The starting design is a helical minibinder of 75 residues, set against a phage tail terminator protein from uncultured Lamprocystis sp. The structures and outcomes we follow are all computed, and none is a laboratory measurement.

Target: MTATPLREHWWGCAAALEDRIRTLLPAGWRVTQSKDLAGILDQAQQVDTVHLVPLGTAVVQSNARGAISTMTQRWGLVFAVAAAGDLTGARQRDRAGPVIPTVLTGLMGWSPQAGWGPLSLAAAPGADVATESFAYYPFAFEVTAVLTA

Starting design: DEEEEFLKKVRLKILYFFAKVADNFEEQLKNFSEEELEKMLEGLQEVKKEEGSSEELDELEKMIIKAIEEKRRSR

In silico complex, binder last:
């Protein structure tokens, strides 16, 4: 899946991100886009899934008398796993443990192309959330693109 | 009940993460229902009572209250 430039589609990297993640995931895992955070937190949320959600766009720098702006766009990734009766959390960690670094390292430094720069992990607090039935492991990426008048 | 109360805290922890990293977080709050926001506020207030307040929790609380008020005004 090929990205669309920012000036043609504000979320033009989304399909490329989804495709890249799908390629990195092992059998039995899915990737899906969520419109917003409320959609991710719905009780009917799929597990063994990476949820991709847009987190906003900001101007980093404007140059050339305002004709050129460097933009950053943030994307949330939430790894969701299920393991009924997982009192120690060991099954949940074993299920997600190899998947998380594979996906993260496969995105770090990777460019969707079409004017989008390489992805980088955004600084964020630790926020692993687990119940006896499922766990969520959230991450955020930044991607840059240039918008030209 | 007990599972619902536990899920409120799970949702709050995920929201706290995204409040720190999302450039559009206040816009994201508009996509929750009034009932969901009220339950999140209850959960946040319980966390503050049990674990103490912080500048970050106070700011999240203000944003949730504002989102609730906007929904009530728009009804």
């Amino acid at each position: 899946m090929t990205a669309t430039p920012l000036r043609e589609h504000w979320w033009g990297c989304a399909a490329a991100l989804e495709d890249r993640i799908r390629t990195l995931l092992p059998a039995g895992w899915r990737v899906t886009q969520s419109k917003d955070l409320a959609g991710i937190l719905d009780q009917a949320q799929q597990v063994d899934t990476v949820h991709l959600v847009p987190l906003g766009t900001a101007v980093v720098q404007s140059n050339a008398r305002g004709a050129i702006s460097t933009m950053t766009q943030r994307w949330g990734l939430v790894f969701a796993v299920a393991a009924a009766g997982d009192l120690t959390g060991a099954r949940q960690r074993d299920r997600a443990g190899p998947v998380i670094p594979t996906v993260l390292t496969g995105l770090m430094g990777w460019s969707p192309q079409a004017g989008w720069g390489p992805l980088s992990l955004a600084a964020a607090p630790g926020a692993d959330v687990a119940t006896e039935s499922f766990a969520y492991y959230p991450f955020a990426f930044e991607v840059t693109a240039v918008l030209t008048a | 009940d007990e599972e619902e109360e536990f899920l409120k805290k799970v949702r709050l922890k995920i929201l706290y993460f995204f409040a720190k990293v999302a450039d559009n977080f206040e816009e994201q709050l508009k996509n929750f229902s009034e009932e969901e926001l009220e339950k999140m506020l209850e959960g946040l207030q319980e966390v503050k009572k049990e674990e103490g307040s912080s500048e970050e929790l106070d700011e999240l609380e203000k944003m949730i209250i504002k989102a609730i008020e906007e929904k009530r005004r728009s009804r």

The binder lays its first helix across the target's strands and neighbouring loops. Along it, Val10, Ile14, Phe17 and Phe18 cover a largely hydrophobic surface that includes the target's Leu55, Val78, Val129, Tyr136 and Pro138. In the loop that follows, Asp23 and Asn24 make backbone hydrogen bonds with target Leu55. Further on, the binder's Gln28 and Phe32 meet a target helix carrying Leu37 and Leu41.

## Step 1: Position 32

With Phe32→Tyr, the binder is predicted to bind more weakly. The phenylalanine rests against target Leu37, Ala38 and Leu41, while the tyrosine variant cannot be placed reliably on the target. The only addition is a hydroxyl, so this greasy patch probably lacks room or a partner for it. The starting design remains the current lead.

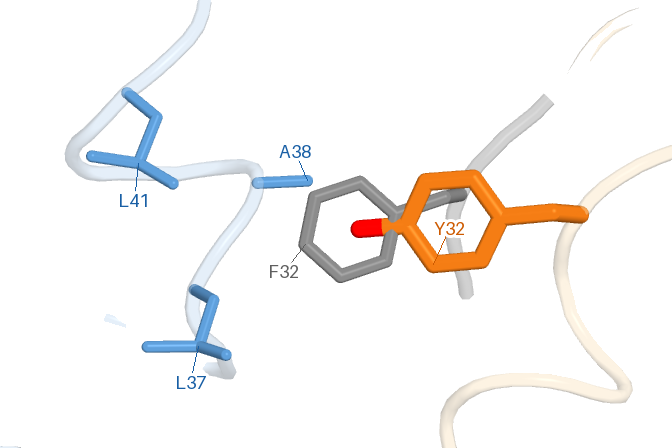
Phe32→Tyr beside target Leu37, Ala38 and Leu41, with the old side chain gray, the new one orange and the target's residues blue. In every panel, a dashed line is a polar contact in that particular model; a bond that most other predictions lack is treated as absent in the text.

## Step 2: Positions 7, 10 and 28

Leu7→Phe, Val10→Trp and Gln28→Arg together weaken predicted binding. In the current lead, Leu7 has no lasting contact, Val10 sits against target Val129 and Tyr136, and Gln28 hydrogen-bonds to the backbone of target Leu37 and Pro54. The variant's placement is uncertain. Larger side chains may disturb these fits, but we cannot single one out. All are dropped.

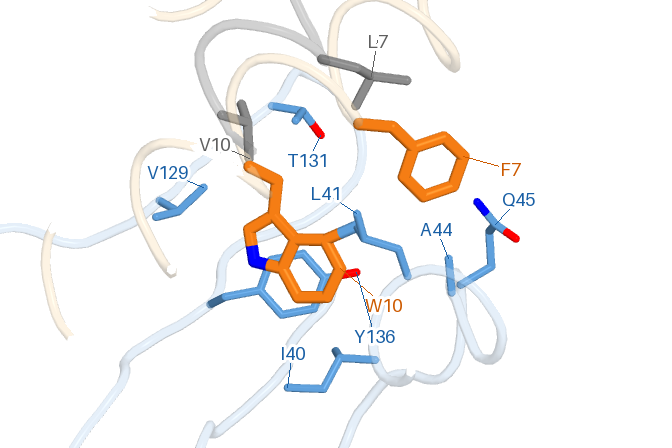
Val10→Trp and Leu7→Phe, with target residues including Leu41, Ala44, Val129 and Tyr136.

## Step 3: Positions 10 and 21

The pair Val10→Thr and Val21→Asp is also predicted to bind more weakly. Val21 lies against target Ala124 and Ala140, and its backbone hydrogen-bonds to target Arg74. No dependable arrangement emerges for the variant. Both changes put polar groups into hydrophobic contacts, where shedding water is likely to be costly. The valines stay.

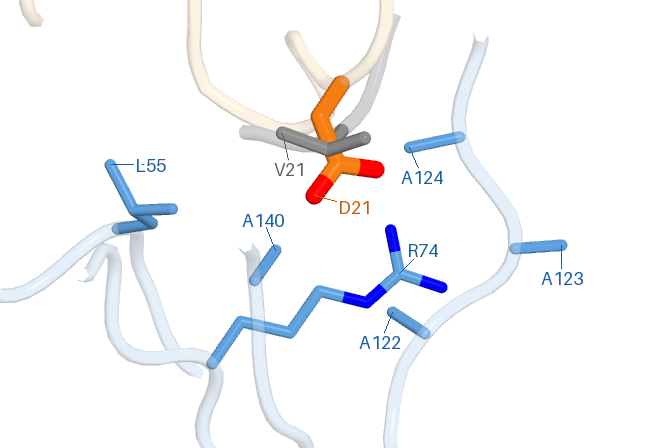
Val21→Asp laid onto the earlier design's pose, near target Arg74, Ala124 and Ala140.

## Step 4: Positions 7 and 18

Predicted binding weakens with Leu7→Ser and Phe18→Leu. Phe18 reaches across target Leu37, Leu55, Gly76, Val78 and Pro138, and the variant has no settled position. Leucine may be too small to fill that space, although serine could also destabilize the binder's helix. Neither is kept.

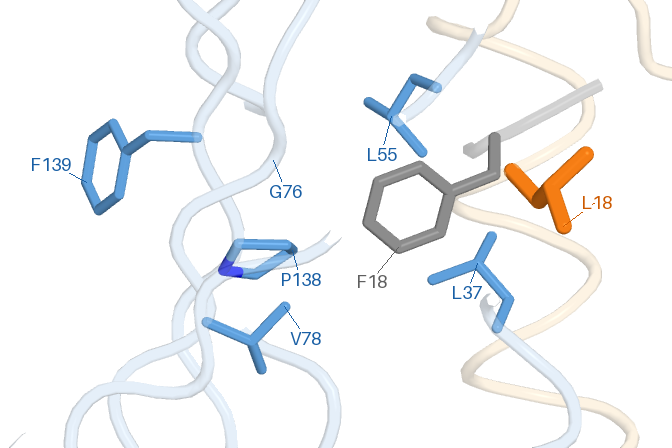
Phe18→Leu among target Leu37, Leu55, Val78 and Pro138.

## Step 5: Positions 14, 23 and 28

Combining Ile14→Asn, Asp23→Ala and Gln28→Arg gives a design predicted to bind more weakly. Ile14 covers target Leu41, Tyr136 and Pro138, Asp23 forms a salt bridge with target Arg74, and Gln28 holds the target's backbone. With all of them replaced, the docking becomes unreliable and the cause is ambiguous. We stay with the starting design.

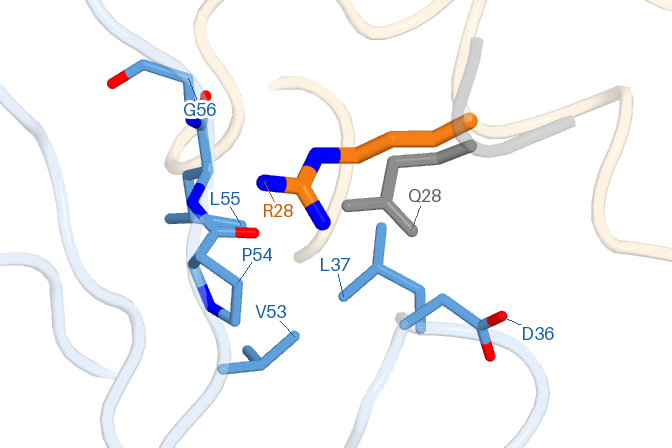
Gln28→Arg laid onto the earlier design's pose, beside target Asp36, Leu37 and Pro54.

## Step 6: Positions 23 and 31

With Asp23→Pro and Asn31→Gly, the binder is predicted to bind more tightly. Proline gives up the aspartate's salt bridge to target Arg74 and its backbone hydrogen bond to target Leu55, and nestles against those residues instead. Glycine loses the asparagine's hydrogen bond to target Asp36 and only grazes the surface. Meanwhile, binder Asn24 gains a further hydrogen bond to the backbone of target Leu55.

Proline restricts backbone motion, so it may hold the loop in a useful shape, though the credit belongs to the pair. This becomes the current lead.

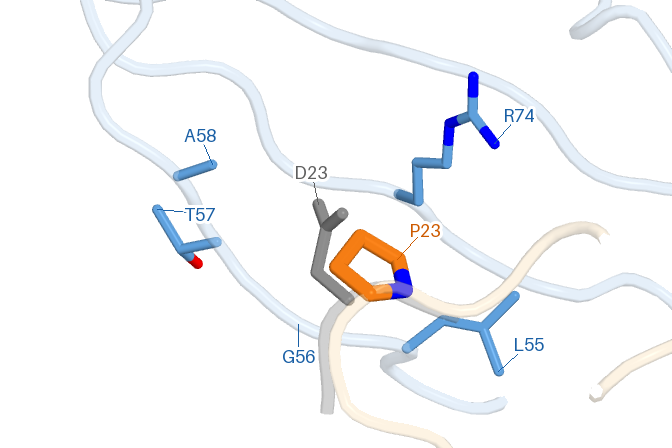
Asp23→Pro next to target Leu55, Gly56 and Arg74.

## Step 7: Positions 10 and 28

Weaker binding is predicted for Val10→Ala with Gln28→His, and both are discarded. In the current lead, Val10 touches target Thr131 and Tyr136, and Gln28 keeps its hydrogen bonds to the target's backbone. The variant's position is unresolved. Alanine offers less surface, and a histidine ring may not reproduce the reach of glutamine's amide.

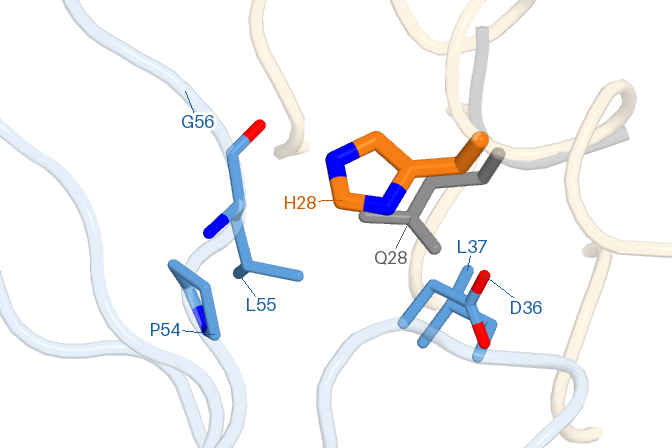
Gln28→His near target Asp36, Leu37 and Pro54.

## Step 8: Position 36

Glu36→Gln, on its own, tightens predicted binding. The glutamate, in the binder's third helix, sits close to target Asp42, negative charge against negative charge. Glutamine is almost the same size but neutral, and it hydrogen-bonds to that aspartate. Turning a repulsion into an attraction is the likely explanation.

Elsewhere, binder Phe17 and Val21 pick up target Ala123, while Lys20 loses target Pro125 and Val21 loses target Ala124. Gln36 joins the current lead.

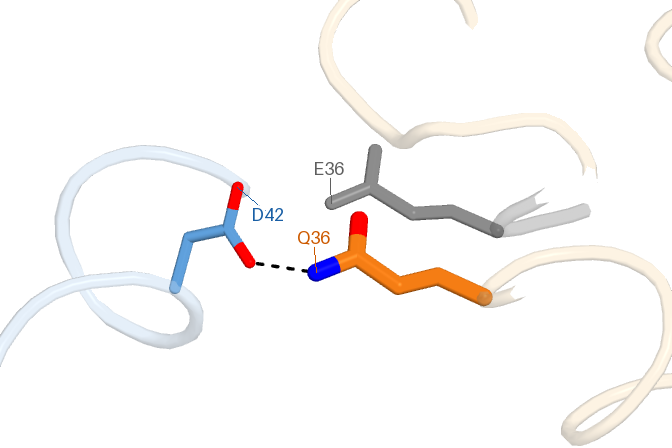
Glu36→Gln beside target Asp42.

## Step 9: Positions 10, 15 and 18

The design carrying Val10→Leu, Leu15→Arg and Phe18→Ile is predicted to bind much more weakly. Leu15 only brushes target Leu37, whereas Val10 and Phe18 are well engaged. No trustworthy placement is found for the variant. Losing the ring at 18 is again a suspect, but so are the longer side chain at 10 and the new charge at 15. The current lead stands.

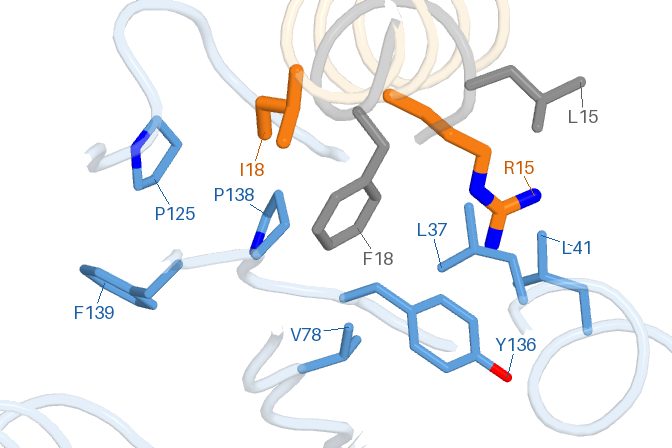
Phe18→Ile and Leu15→Arg laid onto the earlier design's pose, with target Leu37, Leu41, Val78 and Pro138.

## Step 10: Positions 22 and 32

Ala22→Ile and Phe32→Trp bring a large drop in predicted binding, and neither is retained. Ala22 lies against target Leu55, and Phe32 against the target helix. Both replacements are hydrophobic but bulkier, and the variant finds no clear seat. Crowding would fit the earlier tyrosine result at 32, though isoleucine may contribute.

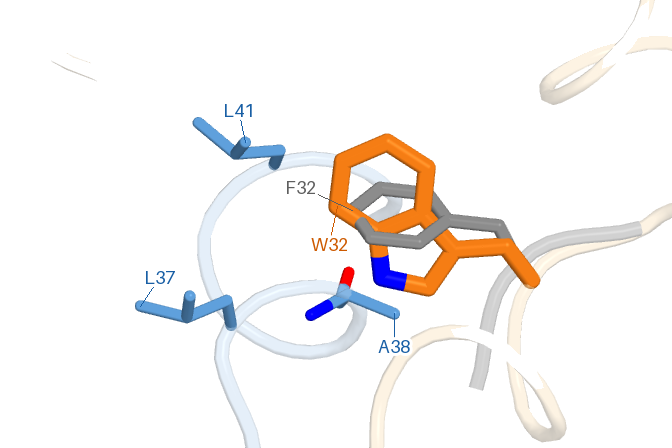
Phe32→Trp laid onto the earlier design's pose, against target Leu37, Ala38 and Leu41.

## Step 11: Positions 21 and 23

Much weaker binding is predicted when Val21→Pro comes with Pro23→Ser. In the current lead, Val21 hydrogen-bonds through its backbone to target Arg74, and Pro23 lies along the target from Leu55 to Ala58. The variant's docking is uncertain. Proline lacks a backbone NH and may distort the end of the helix, while serine may loosen the loop. Both are set aside.

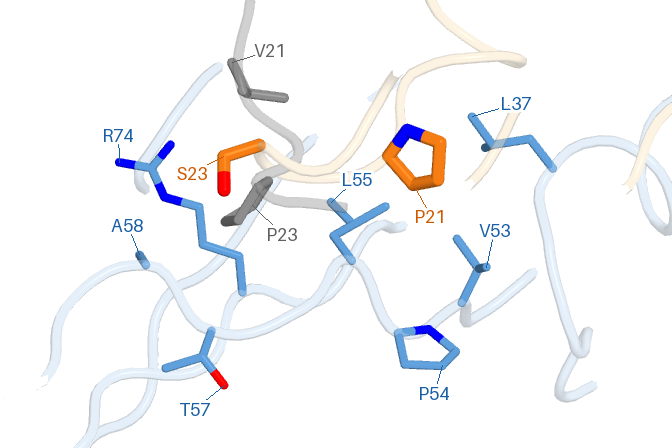
Pro23→Ser and Val21→Pro laid onto the earlier design's pose, near target Leu55, Thr57, Ala58 and Arg74.

## Step 12: Position 63

Met63→Lys leaves predicted binding about the same. Neither side chain, on the binder's fourth helix, makes sustained contact with the target, which probably explains the indifference. Binder Val10 loses touch with target Thr131 at no evident cost. Methionine stays.

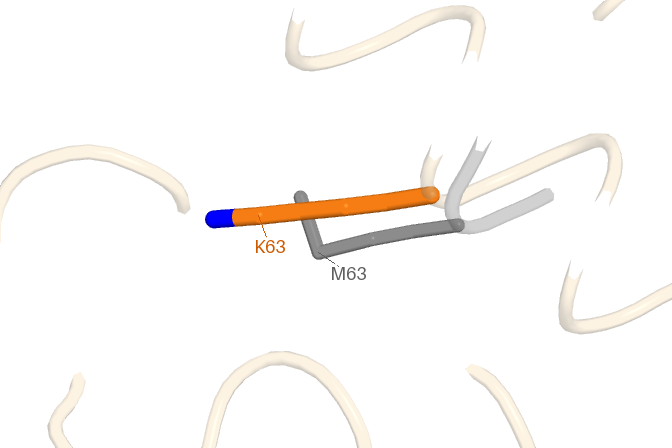
Met63→Lys, with no target residue close enough to be drawn.

## Step 13: Position 18

With Phe18→Arg alone, the binder is predicted to bind far more weakly. The ring's contacts with target Leu37, Leu55, Val78 and Pro138 give way to a complex with no reliable arrangement. This time the loss belongs to position 18, presumably because a charged, flexible side chain suits this hydrophobic hollow poorly. We keep Phe18.

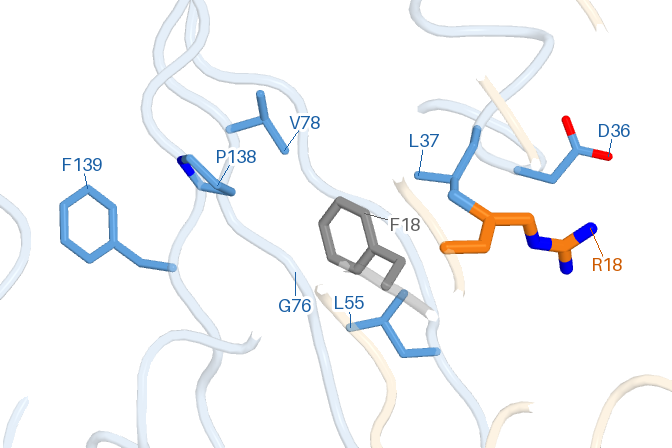
Phe18→Arg among target Leu37, Leu55, Val78 and Pro138.

## Step 14: Positions 8 and 11

Tighter binding is predicted for Lys8→Tyr with Arg11→Trp. Lys8 has no regular partner, but tyrosine reaches target Leu41. In the current lead, Arg11 touches that leucine and forms a salt bridge with target Asp42. Tryptophan gives up the bridge and spreads over target Leu37, Ile40 and Leu41.

Binder Leu7 also settles against target Leu41 and Ala44, although Ile14 loses that leucine, and Phe17 and Val21 lose target Ala123. Broader cover of the target's hydrophobic helix appears to outweigh these losses. Both changes enter the current lead.

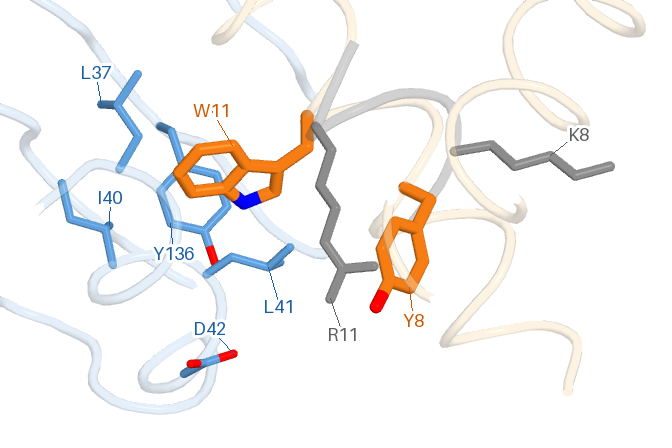
Arg11→Trp and Lys8→Tyr beside target Leu37, Ile40, Leu41 and Asp42.

## Step 15: Positions 6, 16 and 19

Together, Phe6→Lys, Tyr16→Glu and Ala19→Met give a design predicted to bind more tightly. Where Phe6 leans on target Glu132, lysine forms a salt bridge, a more natural match for an acidic loop residue. Glu16 gives up the tyrosine's contact with target Pro125, and position 19 stays clear of the target before and after.

Nearby contacts shift both ways: binder Phe17 and Val21 regain target Ala123, while Phe18 loses target Gly76. The salt bridge is a plausible contributor, but it is not tested alone. All three changes are carried forward.

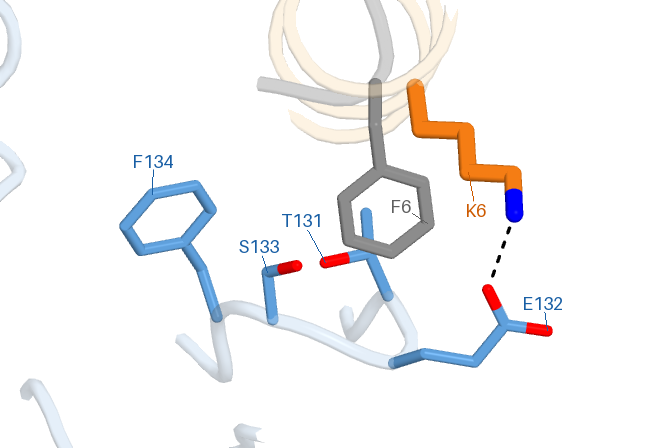
Phe6→Lys with target Thr131, Glu132, Ser133 and Phe134.

## Step 16: Positions 30 and 42

Predicted binding is essentially unchanged by Lys30→Ala and Glu42→Lys. Neither binder position engages the target consistently, with the old or new side chain, so altering their charges seems to matter little. Binder Pro23 loses contact with target Gly56, and the current lead is retained.

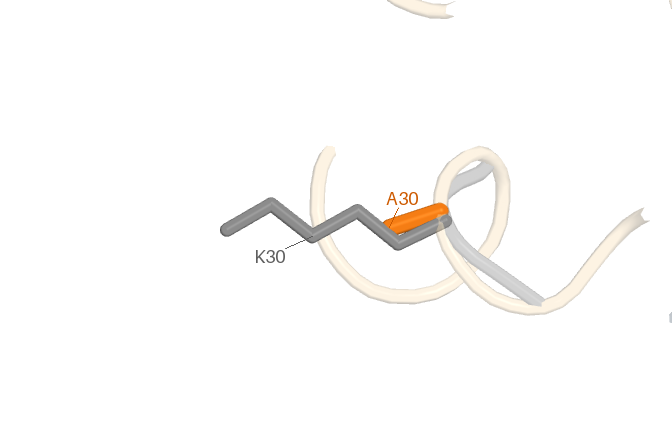
Lys30→Ala, with no target residue near enough to be shown.

## What this target wants

The best design is the one from step 15, carrying Lys6, Tyr8, Trp11, Glu16, Met19, Pro23, Gly31 and Gln36. It is predicted to bind far more tightly than the start, and its interface is modelled with confidence.

Final design: DEEEEKLYKVWLKILEFFMKVAPNFEEQLKGFSEEQLEKMLEGLQEVKKEEGSSEELDELEKMIIKAIEEKRRSR

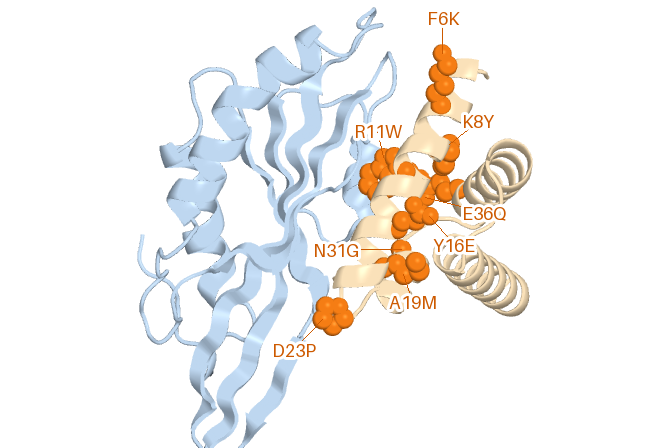
The whole final complex, with the target pale blue, the binder pale orange and the side chains that differ from the start as orange spheres.

The predictions favor a hydrophobic face on the binder's first helix, with Val10, Ile14, Phe17, Phe18 and Val21 covering the target's strands and loops. Over the target's Leu37, Ile40 and Leu41, they favor broad nonpolar cover from Leu7, the Tyr8 and Trp11 pair, and Phe32. The clearest evidence for individual side chains is at 18 and 32, where phenylalanine beats arginine and tyrosine respectively.

Around that core, they favor Pro23, introduced with Gly31, beside an Asn24 that bonds to the backbone of target Leu55. Gln28 supplies an amide for the target's backbone, Gln36 a neutral partner for target Asp42, and Lys6 a positive charge for target Glu132.

They argue against a negative charge facing target Asp42, polar groups in the hydrophobic core, and extra bulk at binder position 32. Every variant altering binder Val10, Val21 or Gln28 also fares worse, though always alongside other changes. Salt bridges appear negotiable: those to target Arg74 and Asp42 are each given up in a step where predicted binding tightens.